# Designing a nanobody against a Halomonas opioid growth factor receptor-related protein

Target sequence: AFANDESLRMNHRHSLDVMLAFFGLMREEHHVQALPTLNMREHIWLKRGGHNHLRISRIIRSLHLCHQPALATAFQQAVIEIGTQQGVVSEQSVGYWRAVRLTAWHEARQ

Starting nanobody, numbered sequentially rather than by an antibody scheme: QVQLVESGGGLVQAEGSLRLSCLVSGDTFSRSRVGWYRQAPGKQREFVARIYANGEIEYADSVRGRFTISKDNSKKTLYLQMGSLQPEDTAVYYCRLDGLNEYWGQGTQVTVSS

A model of the two together, with the target as the first chain:
């Protein structure tokens, strides 16, 4: 059980890192930050139209469900902060990202 | 800690003008999305105008062409110049700073008489 859970977490973190690069972001441990190349032309999630906002919400939720709440929180905070500071993400998208409630580990998938 | 203090509200006749100000404490003002919202009696709070951190500006359709939002980063002040005011613009106007955290002012009353 322990070994299986760790392998799943490692795969999940790898998948996150791929998605982060697609978003123009990077991760160091539990810190998520913008790459120097981040821009609205290439990273359209920064635009007002809600591009990838559902996917971002699903990533936050899946990190909680895979028992990585510190990373879930770091990613959530990063997309809100970067999206509002370097992009024009909609108020609705930010609201959805904030509202992704933590599912307690034992409530989600025991 | 971020605090927002609105001023400039009051009573004005229809077709008149008012200028609202919002002084923002703290050092995140220039990097933040800032805007104005309003709430008329018996209605939900609604968006009026905002300036994104990158400088893009957005207006609600009901105020486009009549209201102008602006800011002065050195004074940490957000402005709303309201022209051609009509009775339906009567509301409490709120300043908002939005980002990782959300902050609101206490509001300033604008009343437009016919």
């Amino acid at each position: 059980a322990f070994a299986n859970d760790e392998s799943l977490r490692m795969n999940h973190r790898h998948s996150l890192d791929v998605m982060l690069a697609f978003f123009g972001l990077m991760r160091e441990e539990h810190h998520v930050q913008a790459l120097p190349t981040l821009n609205m032309r290439e990273h359209i999630w920064l635009k007002r139209g809600g591009h990838n906002h559902l996917r971002i919400s699903r990533i936050i939720r899946s990190l909680h469900l895979c028992h990585q709440p510190a990373l879930a929180t770091a990613f959530q905070q990063a997309v809100i902060e970067i999206g509002t500071q370097q992009g024009v993400v909609s108020e609705q998208s930010v609201g959805y990202w904030r509202a992704v409630r933590l599912t307690a580990w034992h409530e989600a998938r025991q | 800690q971020v605090q927002l203090v609105e001023s400039g509200g009051g009573l004005v006749q229809a077709e008149g003008s008012l200028r609202l100000s919002c002084l923002v404490s703290g050092d995140t003002f220039s990097r933040s999305r800032v805007g104005w919202y309003r709430q008329a009696p018996g209605k939900q709070r609604e968006f009026v105008a905002r300036i994104y951190a990158n400088g893009e500006i957005e207006y609600a359709d009901s105020v486009r062409g009549r209201f102008t939002i602006s800011k002065d980063n050195s004074k940490k002040t957000l402005y709303l110049q309201m022209g051609s005011l009509q009775p339906e613009d009567t509301a409490v106007y709120y300043c908002r700073l939005d980002g990782l955290n959300e902050y609101w002012g206490q509001g300033t009353q604008v009343t437009v008489s016919s």

All structures and binding effects here are computed, not measured.

## Tryptophan in place of Leu100

Leu100, in the binder's CDR3 loop, rests against target Gln77. Substituting tryptophan leaves predicted binding about the same. The larger ring also reaches target Thr73, Gln76, Ile80 and Glu81, but the extra contact brings no clear benefit, and leucine stays.

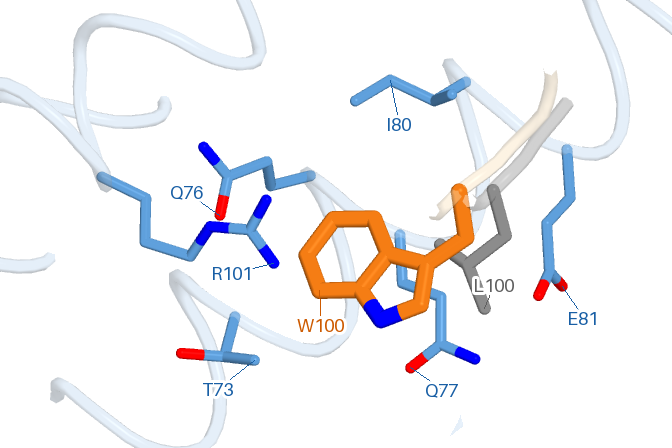
Tryptophan in place of Leu100 near target Gln76, Gln77 and Ile80, with the old side chain gray, the new one orange and the target blue. Each close-up shows one of several predicted models, with close polar atoms joined by dashes; the text goes by what most predictions agree on, which may be fewer bonds.

## Aspartate in place of Asn101

Asn101 in CDR3 only grazes target Arg98. Aspartate makes no appreciable difference to predicted binding. It forms a backbone hydrogen bond with Arg98 but no salt bridge, so the added charge appears to go unused. Asparagine is retained.

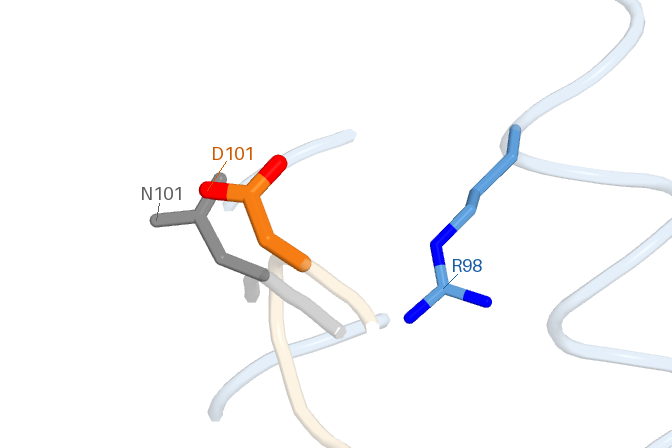
Aspartate in place of Asn101, with target Arg98.

## Tyrosine in place of Arg96, tryptophan in place of Glu102

Both CDR3 residues form salt bridges, Arg96 with target Glu91 and Glu102 with target Arg98. The pair of substitutions is predicted to weaken binding greatly and is dropped. No reliable binding pose emerges. Removing two charge pairs is a plausible cause, though their effects cannot be separated here.

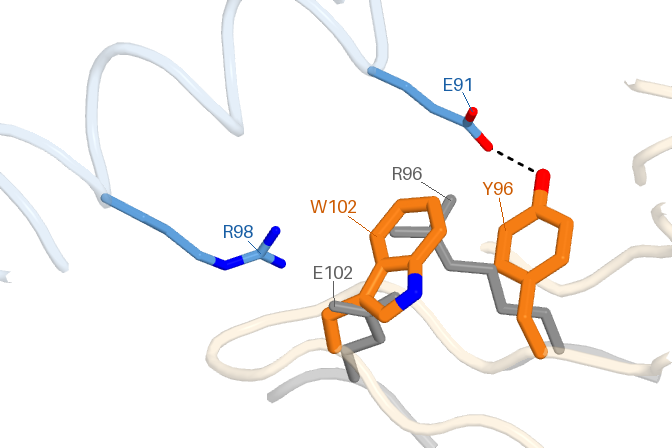
Tyrosine at 96 and tryptophan at 102, with target Glu91 and Arg98.

## Valine in place of Tyr52

Tyr52 in CDR2 lies against target Arg48 and Val88 and hydrogen bonds to the arginine. With valine, predicted binding weakens, so tyrosine stays. Valine merely brushes target Thr84 and Gly87, and is probably too short to cover the ring's surface.

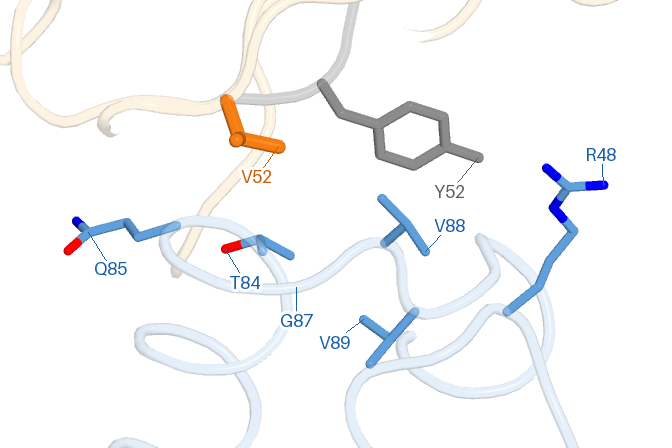
Valine in place of Tyr52, near target Arg48, Gly87 and Val88.

## Glutamine in place of Glu58

Glu58 in CDR2 sits against target Arg48 and forms a salt bridge with it. Predicted binding holds steady with glutamine, which is not adopted. It hardly touches Arg48, so this bridge seems dispensable, perhaps because binder Glu56 pairs with the same arginine.

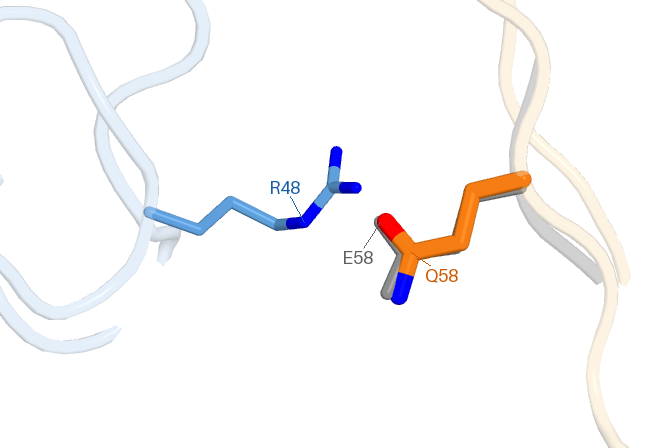
Glutamine in place of Glu58, with target Arg48.

## Lysine in place of Arg31, phenylalanine in place of Ala53

Arg31 in CDR1 skims target Gln85, while Ala53 in CDR2 packs against it. Together, the substitutions are predicted to strengthen binding, and both enter the working design.

Lysine remains peripheral, but phenylalanine spreads across target Met40, Gln85, Gln86, Gly87 and Val88. Burying this partly nonpolar patch is the likelier explanation, although this design alone cannot assign the credit.

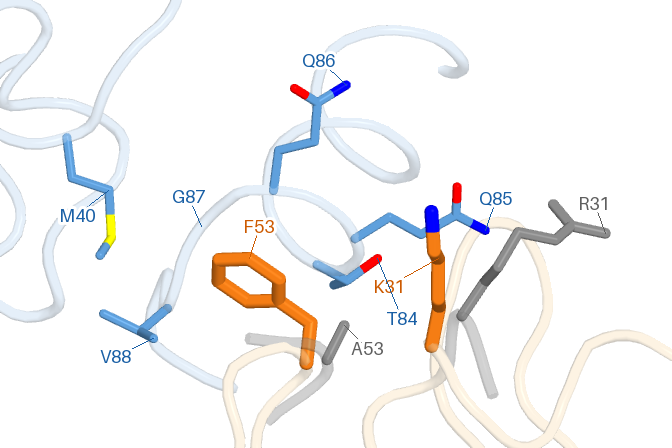
Phenylalanine at 53 and lysine at 31, with target Met40 and Thr84 through Val88.

## Tryptophan in place of Leu100, alongside Lys31 and Phe53

In the updated working design, binder Leu100 touches target Gln77 and makes a backbone hydrogen bond with target Arg98. This time tryptophan is predicted to strengthen binding, and it is carried forward.

Trp100 packs against target Gln76, Gln77 and Ile80, with backbone hydrogen bonds to Glu81 and Arg98. Binder Asp98 trades its salt bridge with target Arg98 for a backbone hydrogen bond with Gln85. The earlier substitutions may let CDR3 settle differently, which would explain why the same ring helps only now.

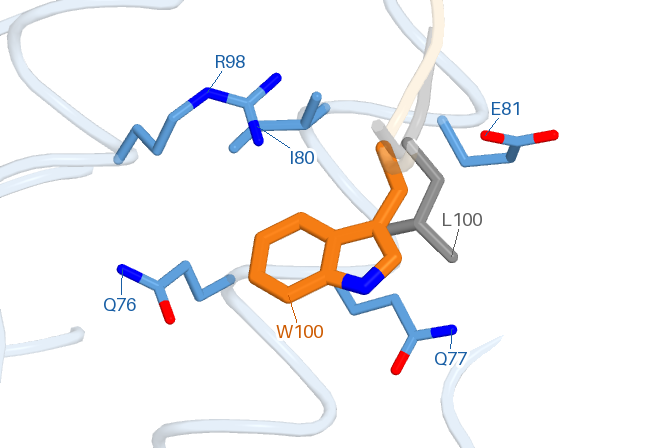
Tryptophan in place of Leu100, with target Gln76, Gln77, Ile80, Glu81 and Arg98.

## Isoleucine in place of Tyr52

Binder Tyr52 still packs against target Arg48 and Val88. Isoleucine is predicted to weaken binding sharply and is discarded. It scarcely reaches Val88, while binder Phe53 loses target Met40 and binder Glu56 loses its bridge to Arg48. As with valine, a branched side chain seems a poor stand-in for the flat ring.

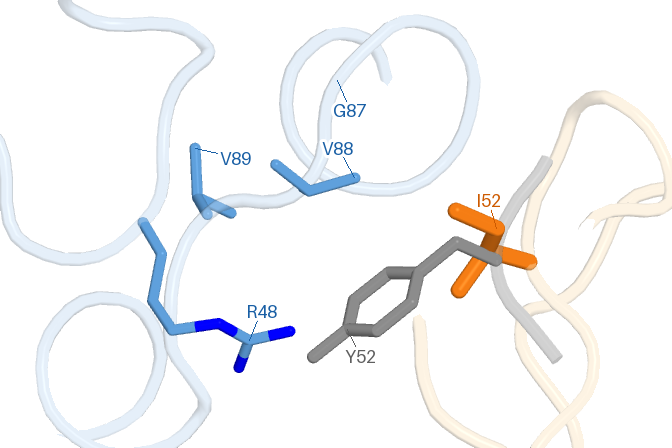
Isoleucine in place of Tyr52, near target Arg48 and Val88.

## Tyrosine in place of Arg50, glutamine in place of Asp98

Arg50 in CDR2 forms a salt bridge with target Glu91, and Asp98 in CDR3 has its backbone hydrogen bond with target Gln85. Predicted binding falls steeply when both are replaced, so neither substitution is kept.

Both new residues hydrogen bond to Glu91, and Gln98 touches target Thr84, but binder Glu56 loses its bridge to target Arg48. Neutral partners may suit Glu91 less well, though neither substitution is tested alone.

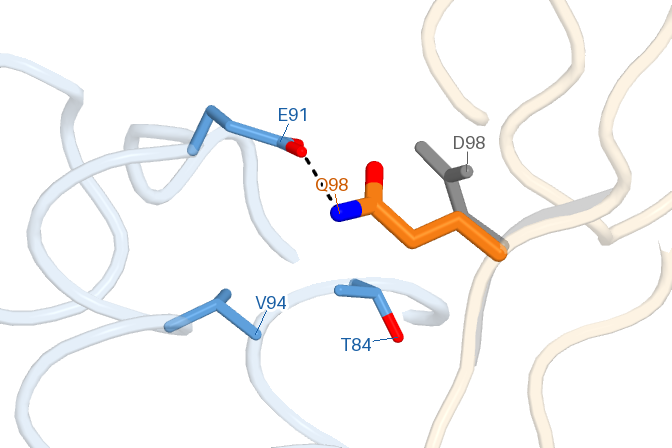
Glutamine in place of Asp98, with target Thr84, Glu91 and Val94.

## Tryptophan in place of Glu102

Binder Glu102 lies along target Arg98 and pairs with its charge. On its own, tryptophan is predicted to weaken binding substantially, and glutamate stays. The ring contacts target Glu91, Val94 and Arg98, but the salt bridge disappears, as do backbone hydrogen bonds from binder Gly99 and Trp100. Added packing apparently cannot replace these polar links.

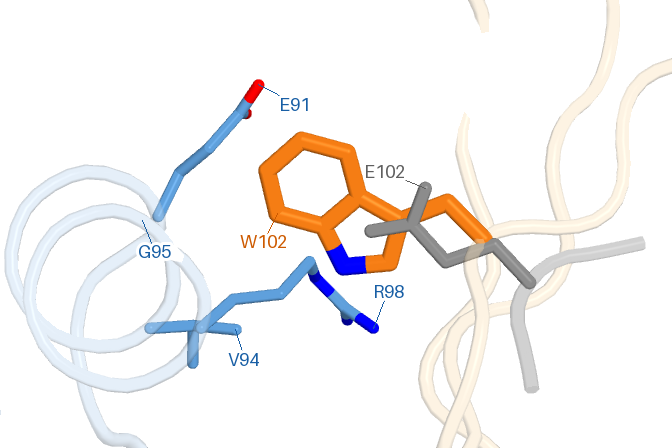
Tryptophan in place of Glu102, with target Glu91, Val94 and Arg98.

## Alanine in place of Phe53

Binder Phe53 covers target Met40 and Gln85 through Val88. Restoring alanine causes a large drop in predicted binding, so phenylalanine remains. Alanine reaches only Gln85, and binder Tyr52, Asp98 and Trp100 also lose contacts. Because Lys31 is still present, this design isolates the ring's importance.

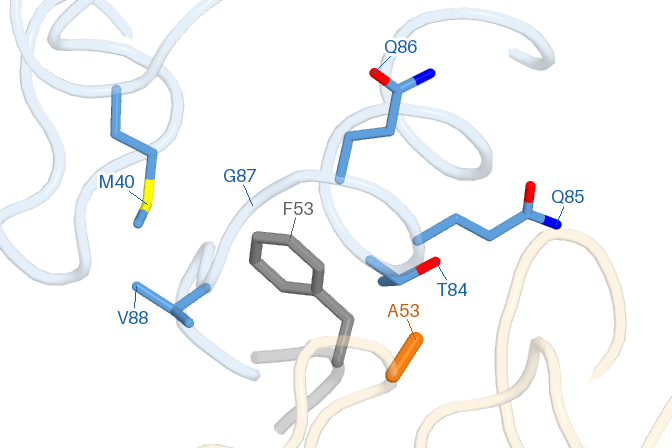
Alanine in place of Phe53, near target Met40, Gln85 and Val88.

## Tyrosine in place of Asp98

Binder Asp98 meets target Gln85 through a backbone hydrogen bond. Tyrosine has little effect on predicted binding and is not carried forward. It packs against target Glu91, which loses binder Tyr37 and Arg50 as partners but gains a salt bridge with binder Arg33. That exchange may offset the losses.

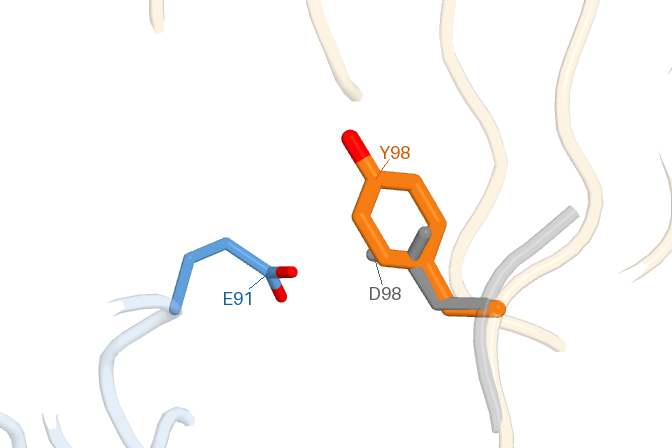
Tyrosine in place of Asp98, with target Glu91.

## Glycine in place of Ser32, leucine in place of Phe53

Ser32 in CDR1 lightly touches target Gln85, and binder Phe53 spans the patch from Met40 to Val88. This combination is predicted to weaken binding considerably and is set aside. Glycine makes no lasting contact, and leucine touches only Gln85. The resemblance to alanine at 53 points to the missing ring, though a more flexible CDR1 could contribute.

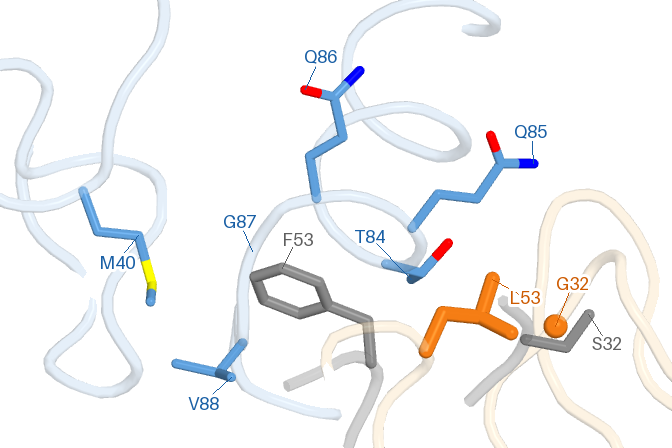
Leucine at 53 and glycine at 32, near target Met40, Gln85 and Val88.

## Tryptophan in place of Arg96

Binder Arg96 forms a salt bridge with target Glu91. Predicted binding is much weaker with tryptophan, so arginine stays. The ring finds no steady partner, and binder Asp98 and Trp100 lose backbone hydrogen bonds to target Gln85 and Glu81. The charge pair probably helps position CDR3.

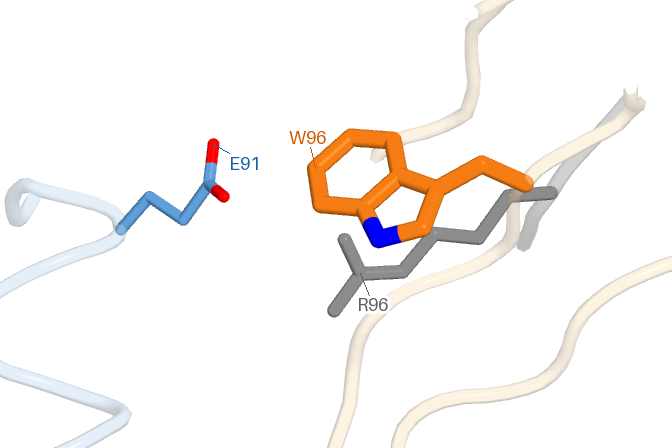
Tryptophan in place of Arg96, with target Glu91.

## Glycine in place of Asn54

Asn54 in CDR2 makes only glancing contact with target Met40 and Val88. Glycine is predicted to weaken binding severely and is not kept. No dependable pose is found. Such light contacts do not explain the loss, but glycine might loosen the loop carrying Tyr52 and Phe53.

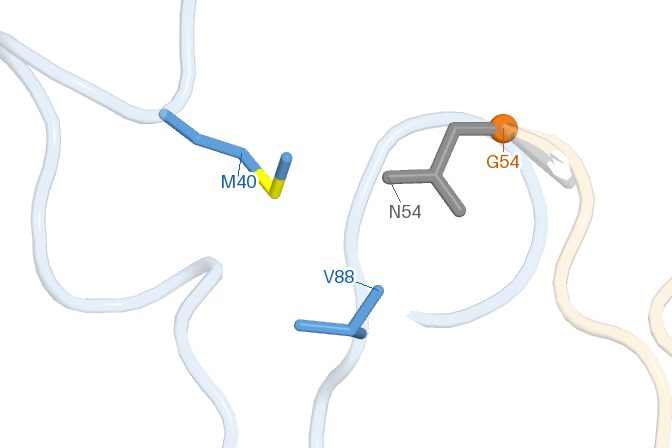
Glycine in place of Asn54, laid onto the working design's pose, with target Met40 and Val88.

## Aspartate in place of Gly99

Gly99 in CDR3 makes a backbone hydrogen bond with target Arg98. Aspartate lowers predicted binding by a wide margin, and glycine is retained. The new residue grazes target Ile80, Glu81, Thr84, Gln85 and Arg98, while both its binder neighbors lose backbone hydrogen bonds. Crowding or repulsion from Glu81 could be responsible.

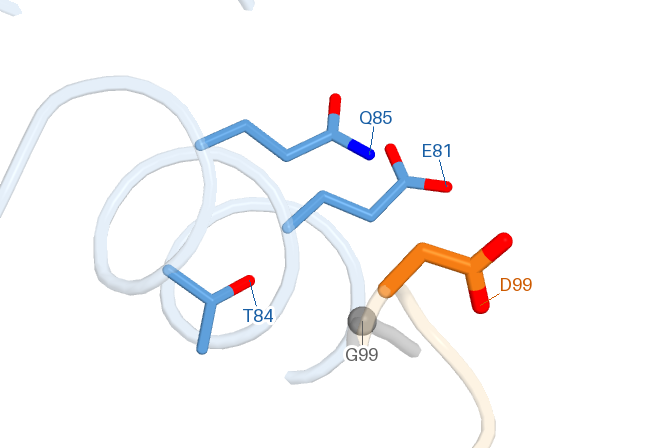
Aspartate in place of Gly99, with target Glu81, Thr84 and Gln85.

## Aspartate in place of Arg96

Binder Arg96 supplies a positive partner for target Glu91. Reversing its charge is predicted to weaken binding greatly, so arginine remains. The complex has no convincing pose, plausibly because two acids would face each other. Every replacement tried here removes the positive charge, and all those designs fare poorly.

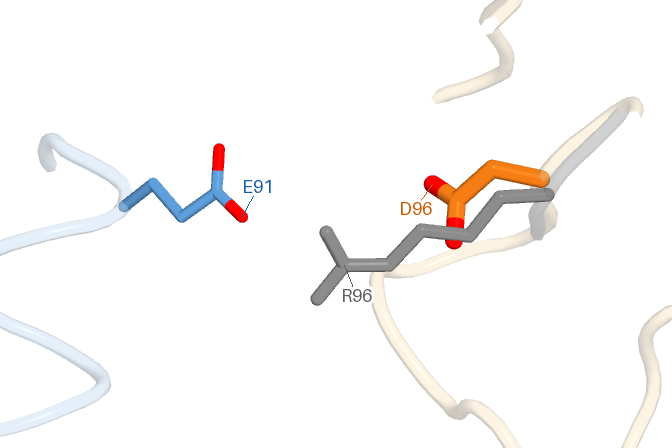
Aspartate in place of Arg96, laid onto the working design's pose, with target Glu91.

## The best design

The best design has lysine in place of Arg31, phenylalanine in place of Ala53 and tryptophan in place of Leu100. It is predicted to bind much more strongly than the starting nanobody, with moderate confidence in the modelled interface.

Final sequence: QVQLVESGGGLVQAEGSLRLSCLVSGDTFSKSRVGWYRQAPGKQREFVARIYFNGEIEYADSVRGRFTISKDNSKKTLYLQMGSLQPEDTAVYYCRLDGWNEYWGQGTQVTVSS

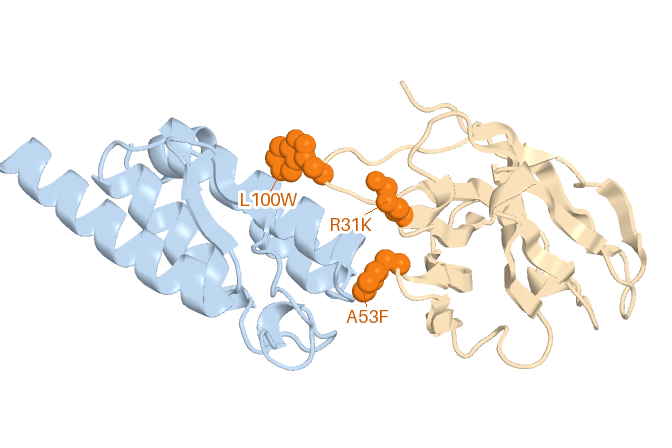
The final complex, with the target pale blue, the binder pale orange and the substituted side chains as orange spheres.

## What this target wants from a binder

The predictions favor aromatic rings in CDR2: Tyr52 against target Arg48 and Val88, and Phe53 over target Met40 and Gln85 through Val88. With Lys31 and Phe53 present, they also favor Trp100 against the target helix bearing Gln76, Gln77 and Ile80.

They favor complementary charges too, especially binder Arg96 opposite target Glu91 and binder Glu102 opposite target Arg98. Binder Tyr37 and Arg50 also engage Glu91, Glu56 pairs with target Arg48, and Arg33 hydrogen bonds to the backbone of target Val89, though these roles are less directly tested. Binder positions 58, 98 and 101 each tolerate a substitution.

The changes to avoid, by these predictions, are aliphatic side chains at binder positions 52 and 53, loss of the charges at 96 and 102, glycine at 54 and aspartate at 99.